# A minibinder against a Lactobacillales rhodanese domain-containing protein

A cysteine sits among the many aromatic side chains of the site considered here, on a rhodanese domain-containing protein from Lactobacillales. The binder is a 63-residue minibinder with three helices. All structures and binding effects below are computed, and however plausible, none has been measured.

Target sequence, possibly one domain of the protein: MDRAAHGGCTWRDGVICITDSYAVTPHFNNGYAGIVAADPYYYATIESNSGSGVQVVYGNWTSRFSGSTVYQIGVKKTSIRDDQKVAYWAARQIGKPYNYEFFNINTRSKFYCSQLVWAGYKDVTGVDIGTWDWGSAIHPFELLKSRETILIYRSKSVWY

Starting binder: MEEEEEFKEAYKQLKKNLKKAKKMAKKNPKKRKKVIQFFAFAASNLAENGQYELFDKMIKLIQ

In silico complex, binder last:
């Protein structure tokens, strides 16, 4: 359990989870993103990870990514019900492969991590939460820095 | 093999887009930093799939 976390990690349907991680070089961070799942998946997120594609993954992100900061964000313009609909949409993508065409964010036959999150909110709610810096590519940190999103939760590792 | 060919194709697309992105960001330091950040993110996915030679090549091109 991460004792340094501000507030509780939330499991509200459709909340966006983002983690930073150290980049493979000292000058870059590698990020990751996912969506808190709705029923019937409890204490889980819908994620697309390279090698696996879209899947449900159980477990608290602060435990899974204990060496990194975990952020949870919401979308300012969406309701709780909208967020839940995004979570249901994300679950319908389970089984689709990972998208290595990082500049093809309009496909819905495959997803990379931040694309999945972006596409869910765009398709379900019409809100574009993070494409403007690159137009046709979405980094996980663009979601965190977007004017359309708001911070709900941030973990803090005291030990490392 | 389709998987190995998929990673080679992904690398080719990354390389092509990196050249284009560097051109577009040439005179803007903020855009250049974001180019480097995104392509490092993409390259790490090659390493996660055991494509270390392609990863090393991409990292050298980024720098």
């Amino acid at each position: 359990m991460d004792r340094a976390a501000h507030g509780g990690c939330t499991w509200r349907d459709g909340v966006i989870c983002i983690t930073d991680s150290y980049a493979v070089t000292p000058h870059f961070n590698n990020g990751y993103a996912g969506i808190v799942a709705a029923d019937p998946y409890y204490y889980a997120t819908i994620e697309s990870n390279s090698g696996s594609g879209v899947q449900v993954v159980y477990g608290n992100w602060t435990s899974r990514f204990s060496g990194s900061t975990v952020y949870q964000i919401g979308v300012k313009k969406t309701s709780i019900r909208d967020d839940q609909k995004v979570a249901y949409w994300a679950a319908r993508q389970i089984g689709k492969p990972y998208n290595y065409e990082f500049f093809n964010i309009n496909t819905r036959s495959k997803f990379y991590c931040s694309q999945l999150v972006w596409a869910g909110y765009k398709d379900v709610t019409g809100v574009d939460i993070g494409t403007w810096d690159w137009g046709s590519a979405i980094h996980p940190f663009e979601l965190l820095k977007s004017r359309e999103t708001i911070l709900i939760y941030r973990s803090k590792s005291v030990w490392y | 093999m389709e998987e190995e060919e998929e990673f080679k194709e992904a690398y080719k697309q990354l390389k092509k887009n990196l050249k284009k992105a560097k051109k577009m960001a040439k005179k803007n330091p903020k855009k250049r930093k974001k180019v480097i950040q995104f392509f490092a993110f993409a390259a790490s996915n090659l390493a996660e799939n055991g494509q270390y030679e392609l990863f090393d090549k991409m990292i050298k091109l980024i720098q």

The cysteine is the target's Cys113, and the binder's Phe41 lies against it. Binder helix 2 crosses the site, while helix 1 runs along the target loop bearing Tyr100, Phe102 and Phe103. Each design applies substitutions to the incumbent, the best binder so far, and is compared with it.

## Design 1: Q13K

Gln13, in binder helix 1, grazes the target's Tyr100 and Glu101. Think of Q13K as a predicted downgrade to binding. A positive charge near Glu101 might seem attractive, but the variant has no reliable pose, so the cause is unclear. The starting binder remains the incumbent.

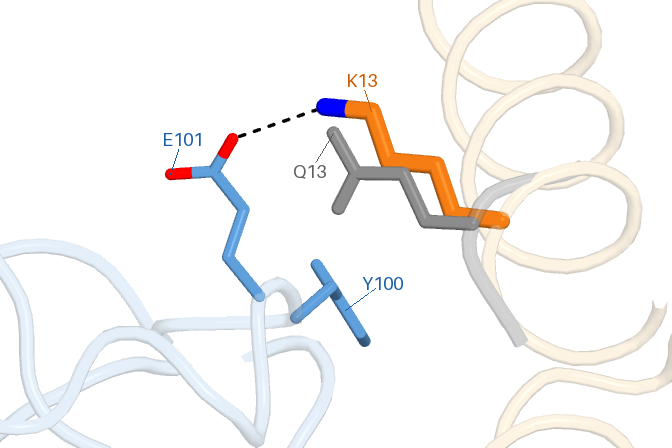
Q13K beside the target's Tyr100 and Glu101, with the old side chain gray, the new one orange and target residues blue. In every panel, a dashed line is a polar contact in that particular model; the text goes by what most predictions agree on, which may be fewer bonds.

## Design 2: E48Q

Glu48, in binder helix 2, hydrogen-bonds to the target's Ser50. With E48Q, the binder is expected to bind more tightly. Gln48 rests against Ser50 without that bond, and the backbone of binder Asn45 gains one to the serine. A neutral amide probably costs less to shield from water than a carboxylate. E48Q is carried forward.

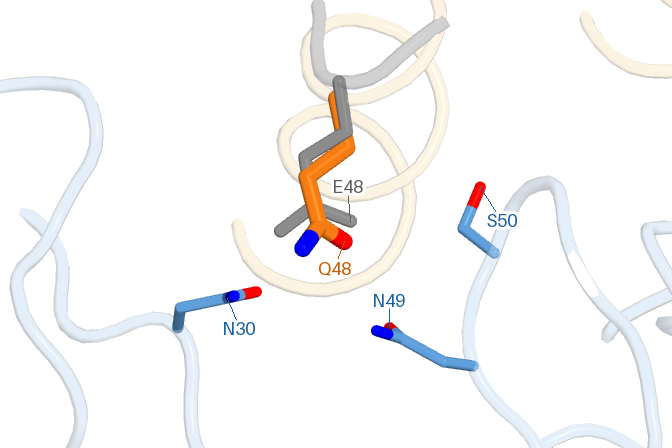
E48Q with the target's Asn30, Asn49 and Ser50.

## Design 3: K34R

Lys34, in binder helix 2, lies against the target's Asp133 and Trp134 and forms a salt bridge with the aspartate. The K34R variant's affinity for the target is estimated to be higher than the incumbent's. Arg34 instead meets the target's Trp132 and pairs with Glu142. Its flat, charged tip may suit a patch that mixes aromatic and acidic residues. K34R is kept.

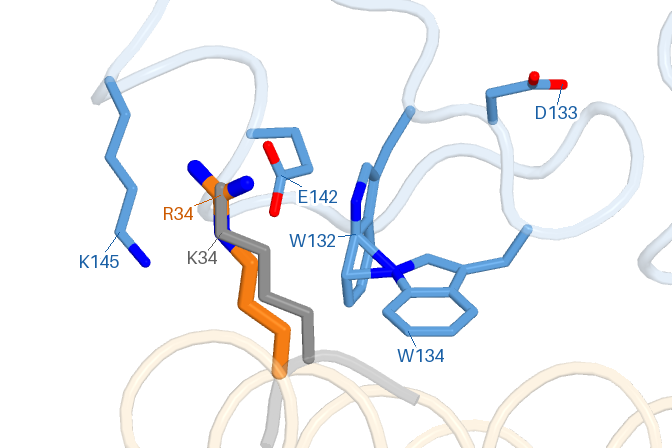
K34R with the target's Trp132, Asp133, Trp134, Glu142 and Lys145.

## Design 4: E3M+F7Y+L14I

In binder helix 1, Glu3 has no lasting target contact, Phe7 rests on the target's Tyr100, and Leu14 on Phe102. With these substitutions, binding drops sharply in the model. The variant cannot be placed with confidence. An added hydroxyl at 7 or a β-branched side chain at 14 could upset the fit along the aromatic loop, but no single substitution can be blamed. All are discarded.

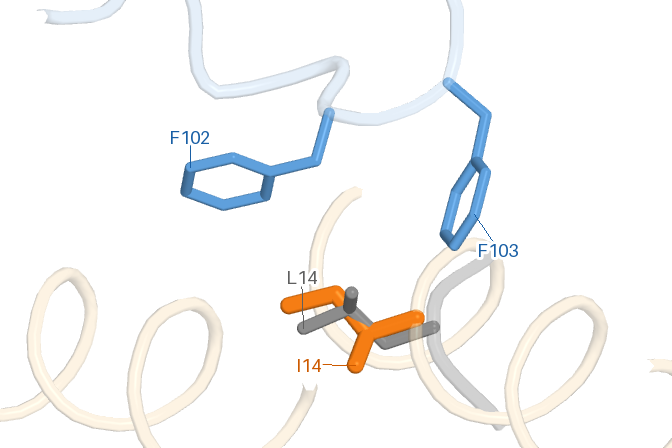
L14I, laid onto the earlier design's pose, with the target's Phe102 and Phe103.

## Design 5: A40W

Ala40, in binder helix 2, touches the target's Phe28. For binding, A40W is predicted to be strongly detrimental. The tryptophan reaches the target's Thr25 as well as Phe28, and some contacts form elsewhere. However, binder Arg34 loses Trp132 and Glu142, and Gln37 loses Phe141. The bulky ring probably nudges the helix out of place. Ala40 stays.

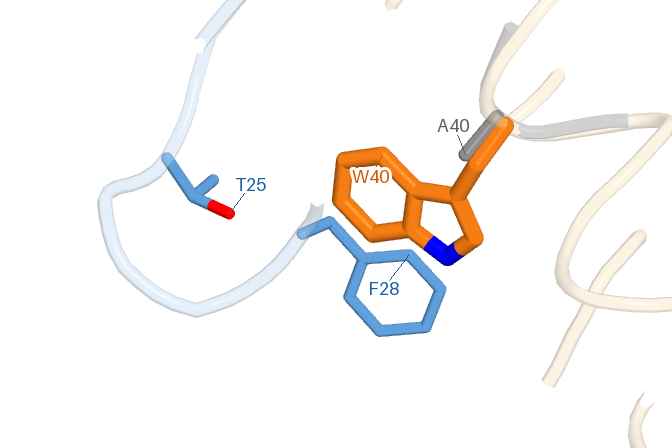
A40W with the target's Thr25 and Phe28.

## Design 6: Q37E+A42L+I59M

In binder helix 2, Gln37 contacts the target's His139 and Phe141, and Ala42 contacts Phe102. Ile59, in helix 3, meets the target's Phe28. Think of this combination as a large downgrade to predicted binding. No dependable pose emerges, leaving the effects of the new charge, the added bulk and the more flexible methionine unresolved. The incumbent stands.

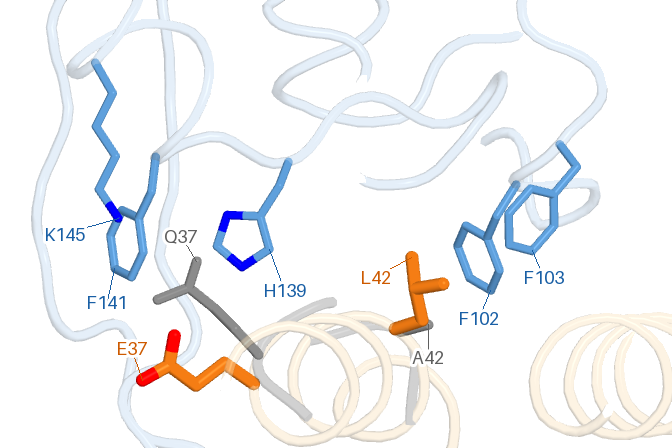
Q37E+A42L with the target's Phe102, Phe103, His139, Phe141 and Lys145.

## Design 7: K20E

Lys20, in binder helix 1, makes no consistent contact with the target. With K20E, the binder is expected to bind far less tightly. Glu20 makes none either, so contacts do not explain the result. Reversing the charge might affect the helix itself or longer-range electrostatics. Lys20 is retained.

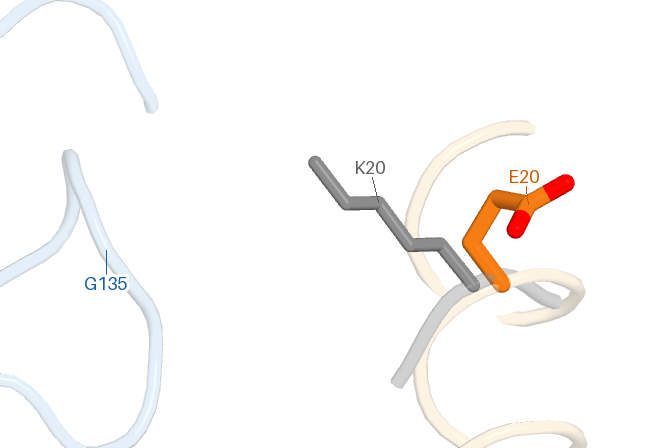
K20E with the target's Gly135.

## Design 8: Q37E+F38L+A42L

In binder helix 2, Gln37 meets the target's His139 and Phe141, and Ala42 meets Phe102. Phe38 spreads across the target's Phe102, Phe103, Trp132, Ala137, Ile138 and His139. This variant's affinity is estimated to exceed the incumbent's.

Glu37 hydrogen-bonds to Trp134, Leu38 nestles against Trp134, Ala137 and His139, and Leu42 covers Phe102 and Phe103. Binder Leu14 gains Phe103, and Arg34 moves from Trp132 to Asp133 and Trp134.

Design 6 also contains Q37E+A42L, but keeps Phe38 and adds I59M. Positions 38 and 42 are one helical turn apart, so shrinking the first may make room for leucine at the second, although I59M could also account for the difference. All three substitutions are carried forward.

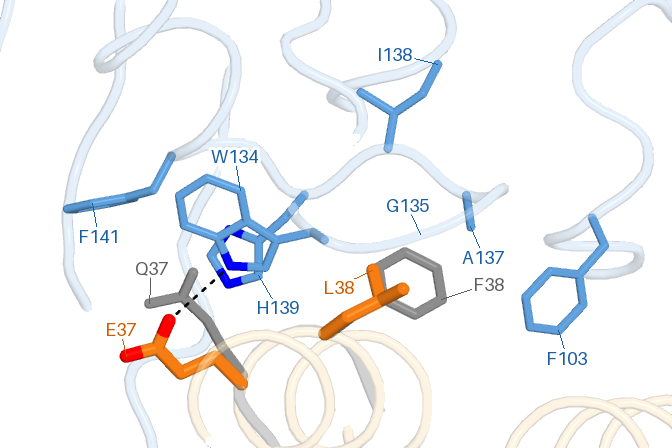
F38L+Q37E with the target's Phe103, Trp134, Gly135, Ala137, Ile138, His139 and Phe141.

## Design 9: N45V

Asn45, in binder helix 2, hydrogen-bonds to the target's Tyr98 and touches both it and Phe102. On trying N45V, modelled binding holds about steady. Valine gives up the hydrogen bond but contacts Tyr98, Tyr100 and Phe102, while binder Arg34 gains a salt bridge to Asp133 and Gln48 a hydrogen bond to Ser50. The gains seem to balance the loss, and the incumbent is unchanged.

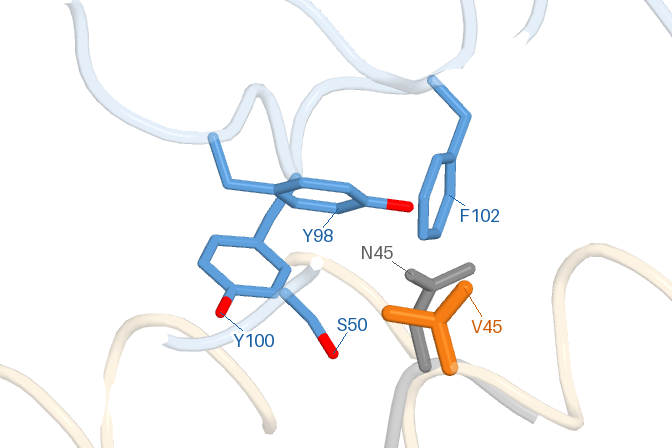
N45V with the target's Ser50, Tyr98, Tyr100 and Phe102.

## Design 10: A10E

Ala10, in binder helix 1, brushes the target's Tyr100 and Phe102. A10E is computed to be highly detrimental to binding. The pose becomes uncertain, so the reason is conjecture: a longer, charged side chain probably fits poorly against these rings. Ala10 stays.

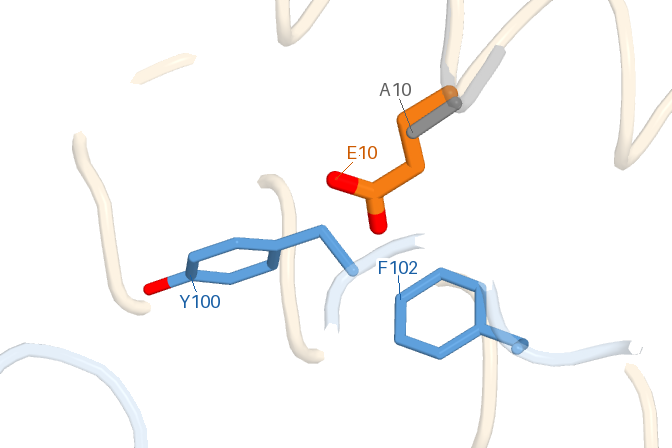
A10E, laid onto the earlier design's pose, with the target's Tyr100 and Phe102.

## Design 11: Q63F

Gln63, at the binder's C terminus, has no persistent target contact. Think of Q63F as roughly neutral for predicted binding. Phe63 reaches the target's Phe28, but binder Ala40 loses touch with that ring, so one contact may simply replace another. The substitution is not adopted.

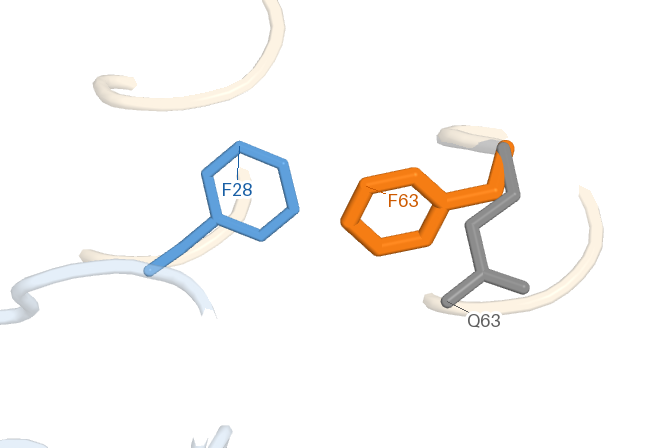
Q63F with the target's Phe28.

## Design 12: N49L

The binder's Asn49, in helix 2, hydrogen-bonds to the target's Ser50 and Tyr100 and leans on the tyrosine. With N49L, the binder is expected to bind much more weakly. Leucine touches the target's Gly51 and Tyr100 but cannot make the side-chain hydrogen bonds, and binder Phe55 loses Val24. New polar contacts from binder Arg34 and Asn45 apparently fail to compensate. The asparagine is kept.

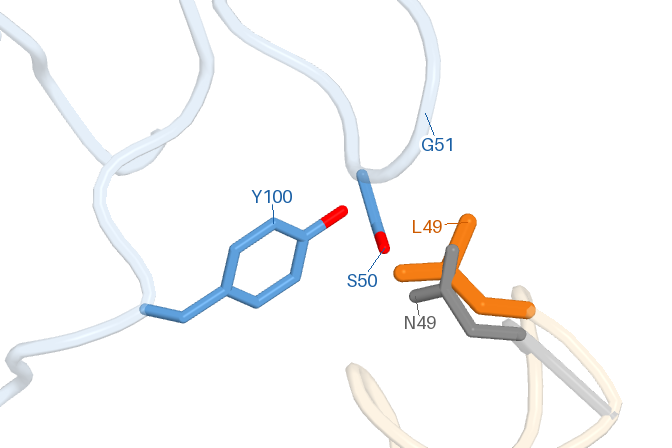
N49L with the target's Ser50, Gly51 and Tyr100.

## Design 13: F7H+E37Q+F41E

Binder Phe7, in helix 1, rests on the target's Tyr100. In helix 2, Glu37 hydrogen-bonds to Trp134, and Phe41 sits among the target's Asn30, Gly31, Cys113, His139 and Pro140. The variant's estimated affinity is far below the incumbent's.

The pose shifts. His7 has no stable partner, Gln37 only skims the target's His27, and Glu41 lies by Phe28 and Asn29, hydrogen-bonded to His139. Replacing the ring beside Cys113 with a charge is a likely cause, though it is not tested alone. None of these substitutions is kept.

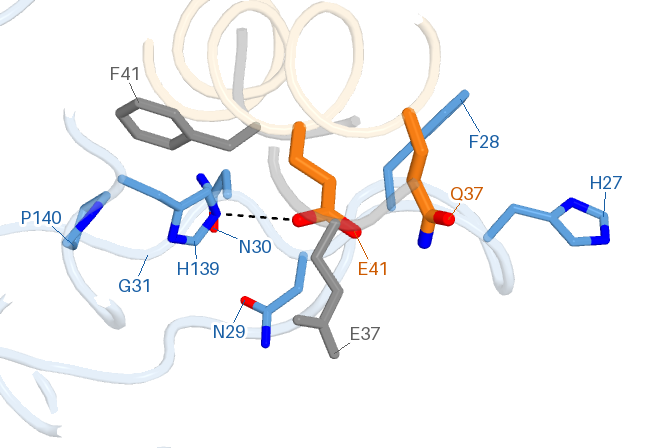
F41E+E37Q with the target's His27, Phe28, Asn29, Asn30, Gly31, His139 and Pro140.

## Design 14: N17Y+A47V+N49L

Binder Asn17, in helix 1, touches the target's Phe103. In helix 2, Ala47 has no regular target contact, and Asn49 hydrogen-bonds to Ser50 and Tyr100. When these substitutions are tried, modelled binding falls steeply.

Tyr17 still meets Phe103, but binder Leu14 and Phe39 lose it, perhaps crowded out. Val47 finds no partner, and Leu49 touches Tyr100 without hydrogen bonding. Given design 12, N49L could be enough to explain the drop. The incumbent stands.

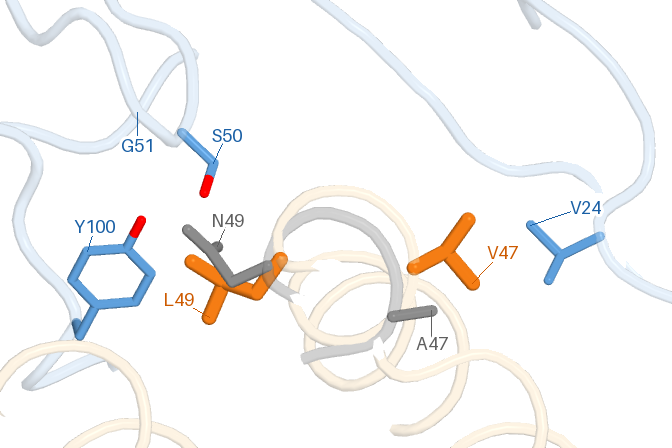
N49L+A47V with the target's Val24, Ser50, Gly51 and Tyr100.

## Design 15: M1S+S44G+N45V

Met1, at the binder's N terminus, has no sustained target contact. In helix 2, Ser44 grazes the target's Asn30, and Asn45 hydrogen-bonds to Tyr98 and touches Phe102. For binding, the combination is predicted to be beneficial.

Ser1 remains free, Gly44 lightly touches the target's Val24, Phe28 and Asn30, and Val45 lies against Tyr98, Tyr100 and Phe102. The backbone of binder Phe41 gains a hydrogen bond to Asn30, and Gln48 gains one to Tyr22, while binder Ile36 and Phe55 lose Phe28 and Val24, respectively. N45V alone is about neutral in design 9, so glycine may help by letting the helix settle closer, though M1S cannot be excluded. All three are carried forward.

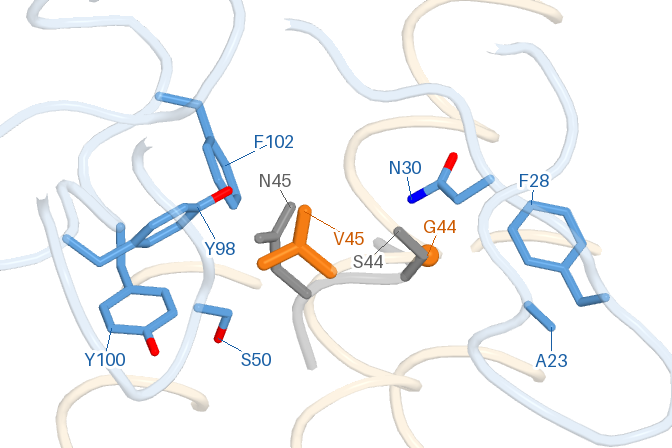
N45V+S44G with the target's Ala23, Phe28, Asn30, Ser50, Tyr98, Tyr100 and Phe102.

## Design 16: L14P+A40G+V45I

Binder Leu14, in helix 1, contacts the target's Phe102 and Phe103. In helix 2, Ala40 brushes Phe28 and Asn30, and Val45 meets Tyr98, Tyr100 and Phe102. Think of this set as a major predicted downgrade to binding. No trustworthy pose results. Proline in mid-helix is an obvious suspect, but another glycine could loosen helix 2, and isoleucine might crowd the rings. All are discarded.

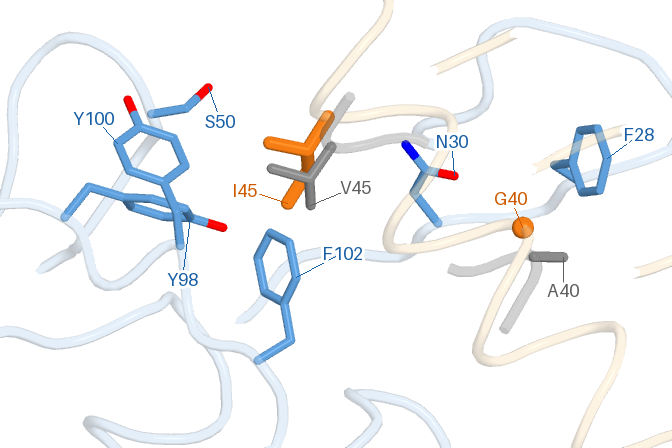
V45I+A40G with the target's Phe28, Asn30, Ser50, Tyr98, Tyr100 and Phe102.

## The best design and what the target wants

Design 15 is the best overall, with a confidently modelled interface and predicted binding far better than the starting binder's. It carries M1S+K34R+Q37E+F38L+A42L+S44G+N45V+E48Q.

Final binder: SEEEEEFKEAYKQLKKNLKKAKKMAKKNPKKRKRVIELFAFLAGVLAQNGQYELFDKMIKLIQ

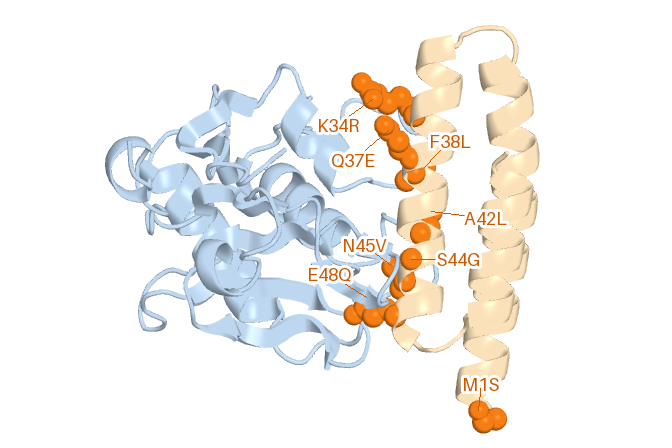
The final complex, with the target pale blue, the binder pale orange and side chains that differ from the start shown as orange spheres.

The predictions favor a largely hydrophobic face on binder helix 2. Phe41 sits against the target's Cys113, His139 and Pro140, and Leu38 against Trp134 and Ala137. Leu42 and Val45 cover the target's aromatic loop from Tyr98 to Phe103, supported by binder Phe7, Leu14 and Phe39. The leucines at 38 and 42 are favored as a pair, introduced together with Glu37.

At the ends of this face, the predictions favor polar binder residues: arginine at 34 near the target's Asp133 and Trp134, neutral glutamine at 48 by Tyr22 and Ser50, and asparagine at 49 to hydrogen-bond with Ser50 and Tyr100. Binder positions 10 and 40, and probably 44, appear best kept small.

On their own, tryptophan at binder position 40, leucine at 49, lysine at 13 and glutamate at 10 or 20 are each predicted to weaken binding. A charge at 41 and proline at 14 also look worth avoiding, though that evidence comes only from combined substitutions.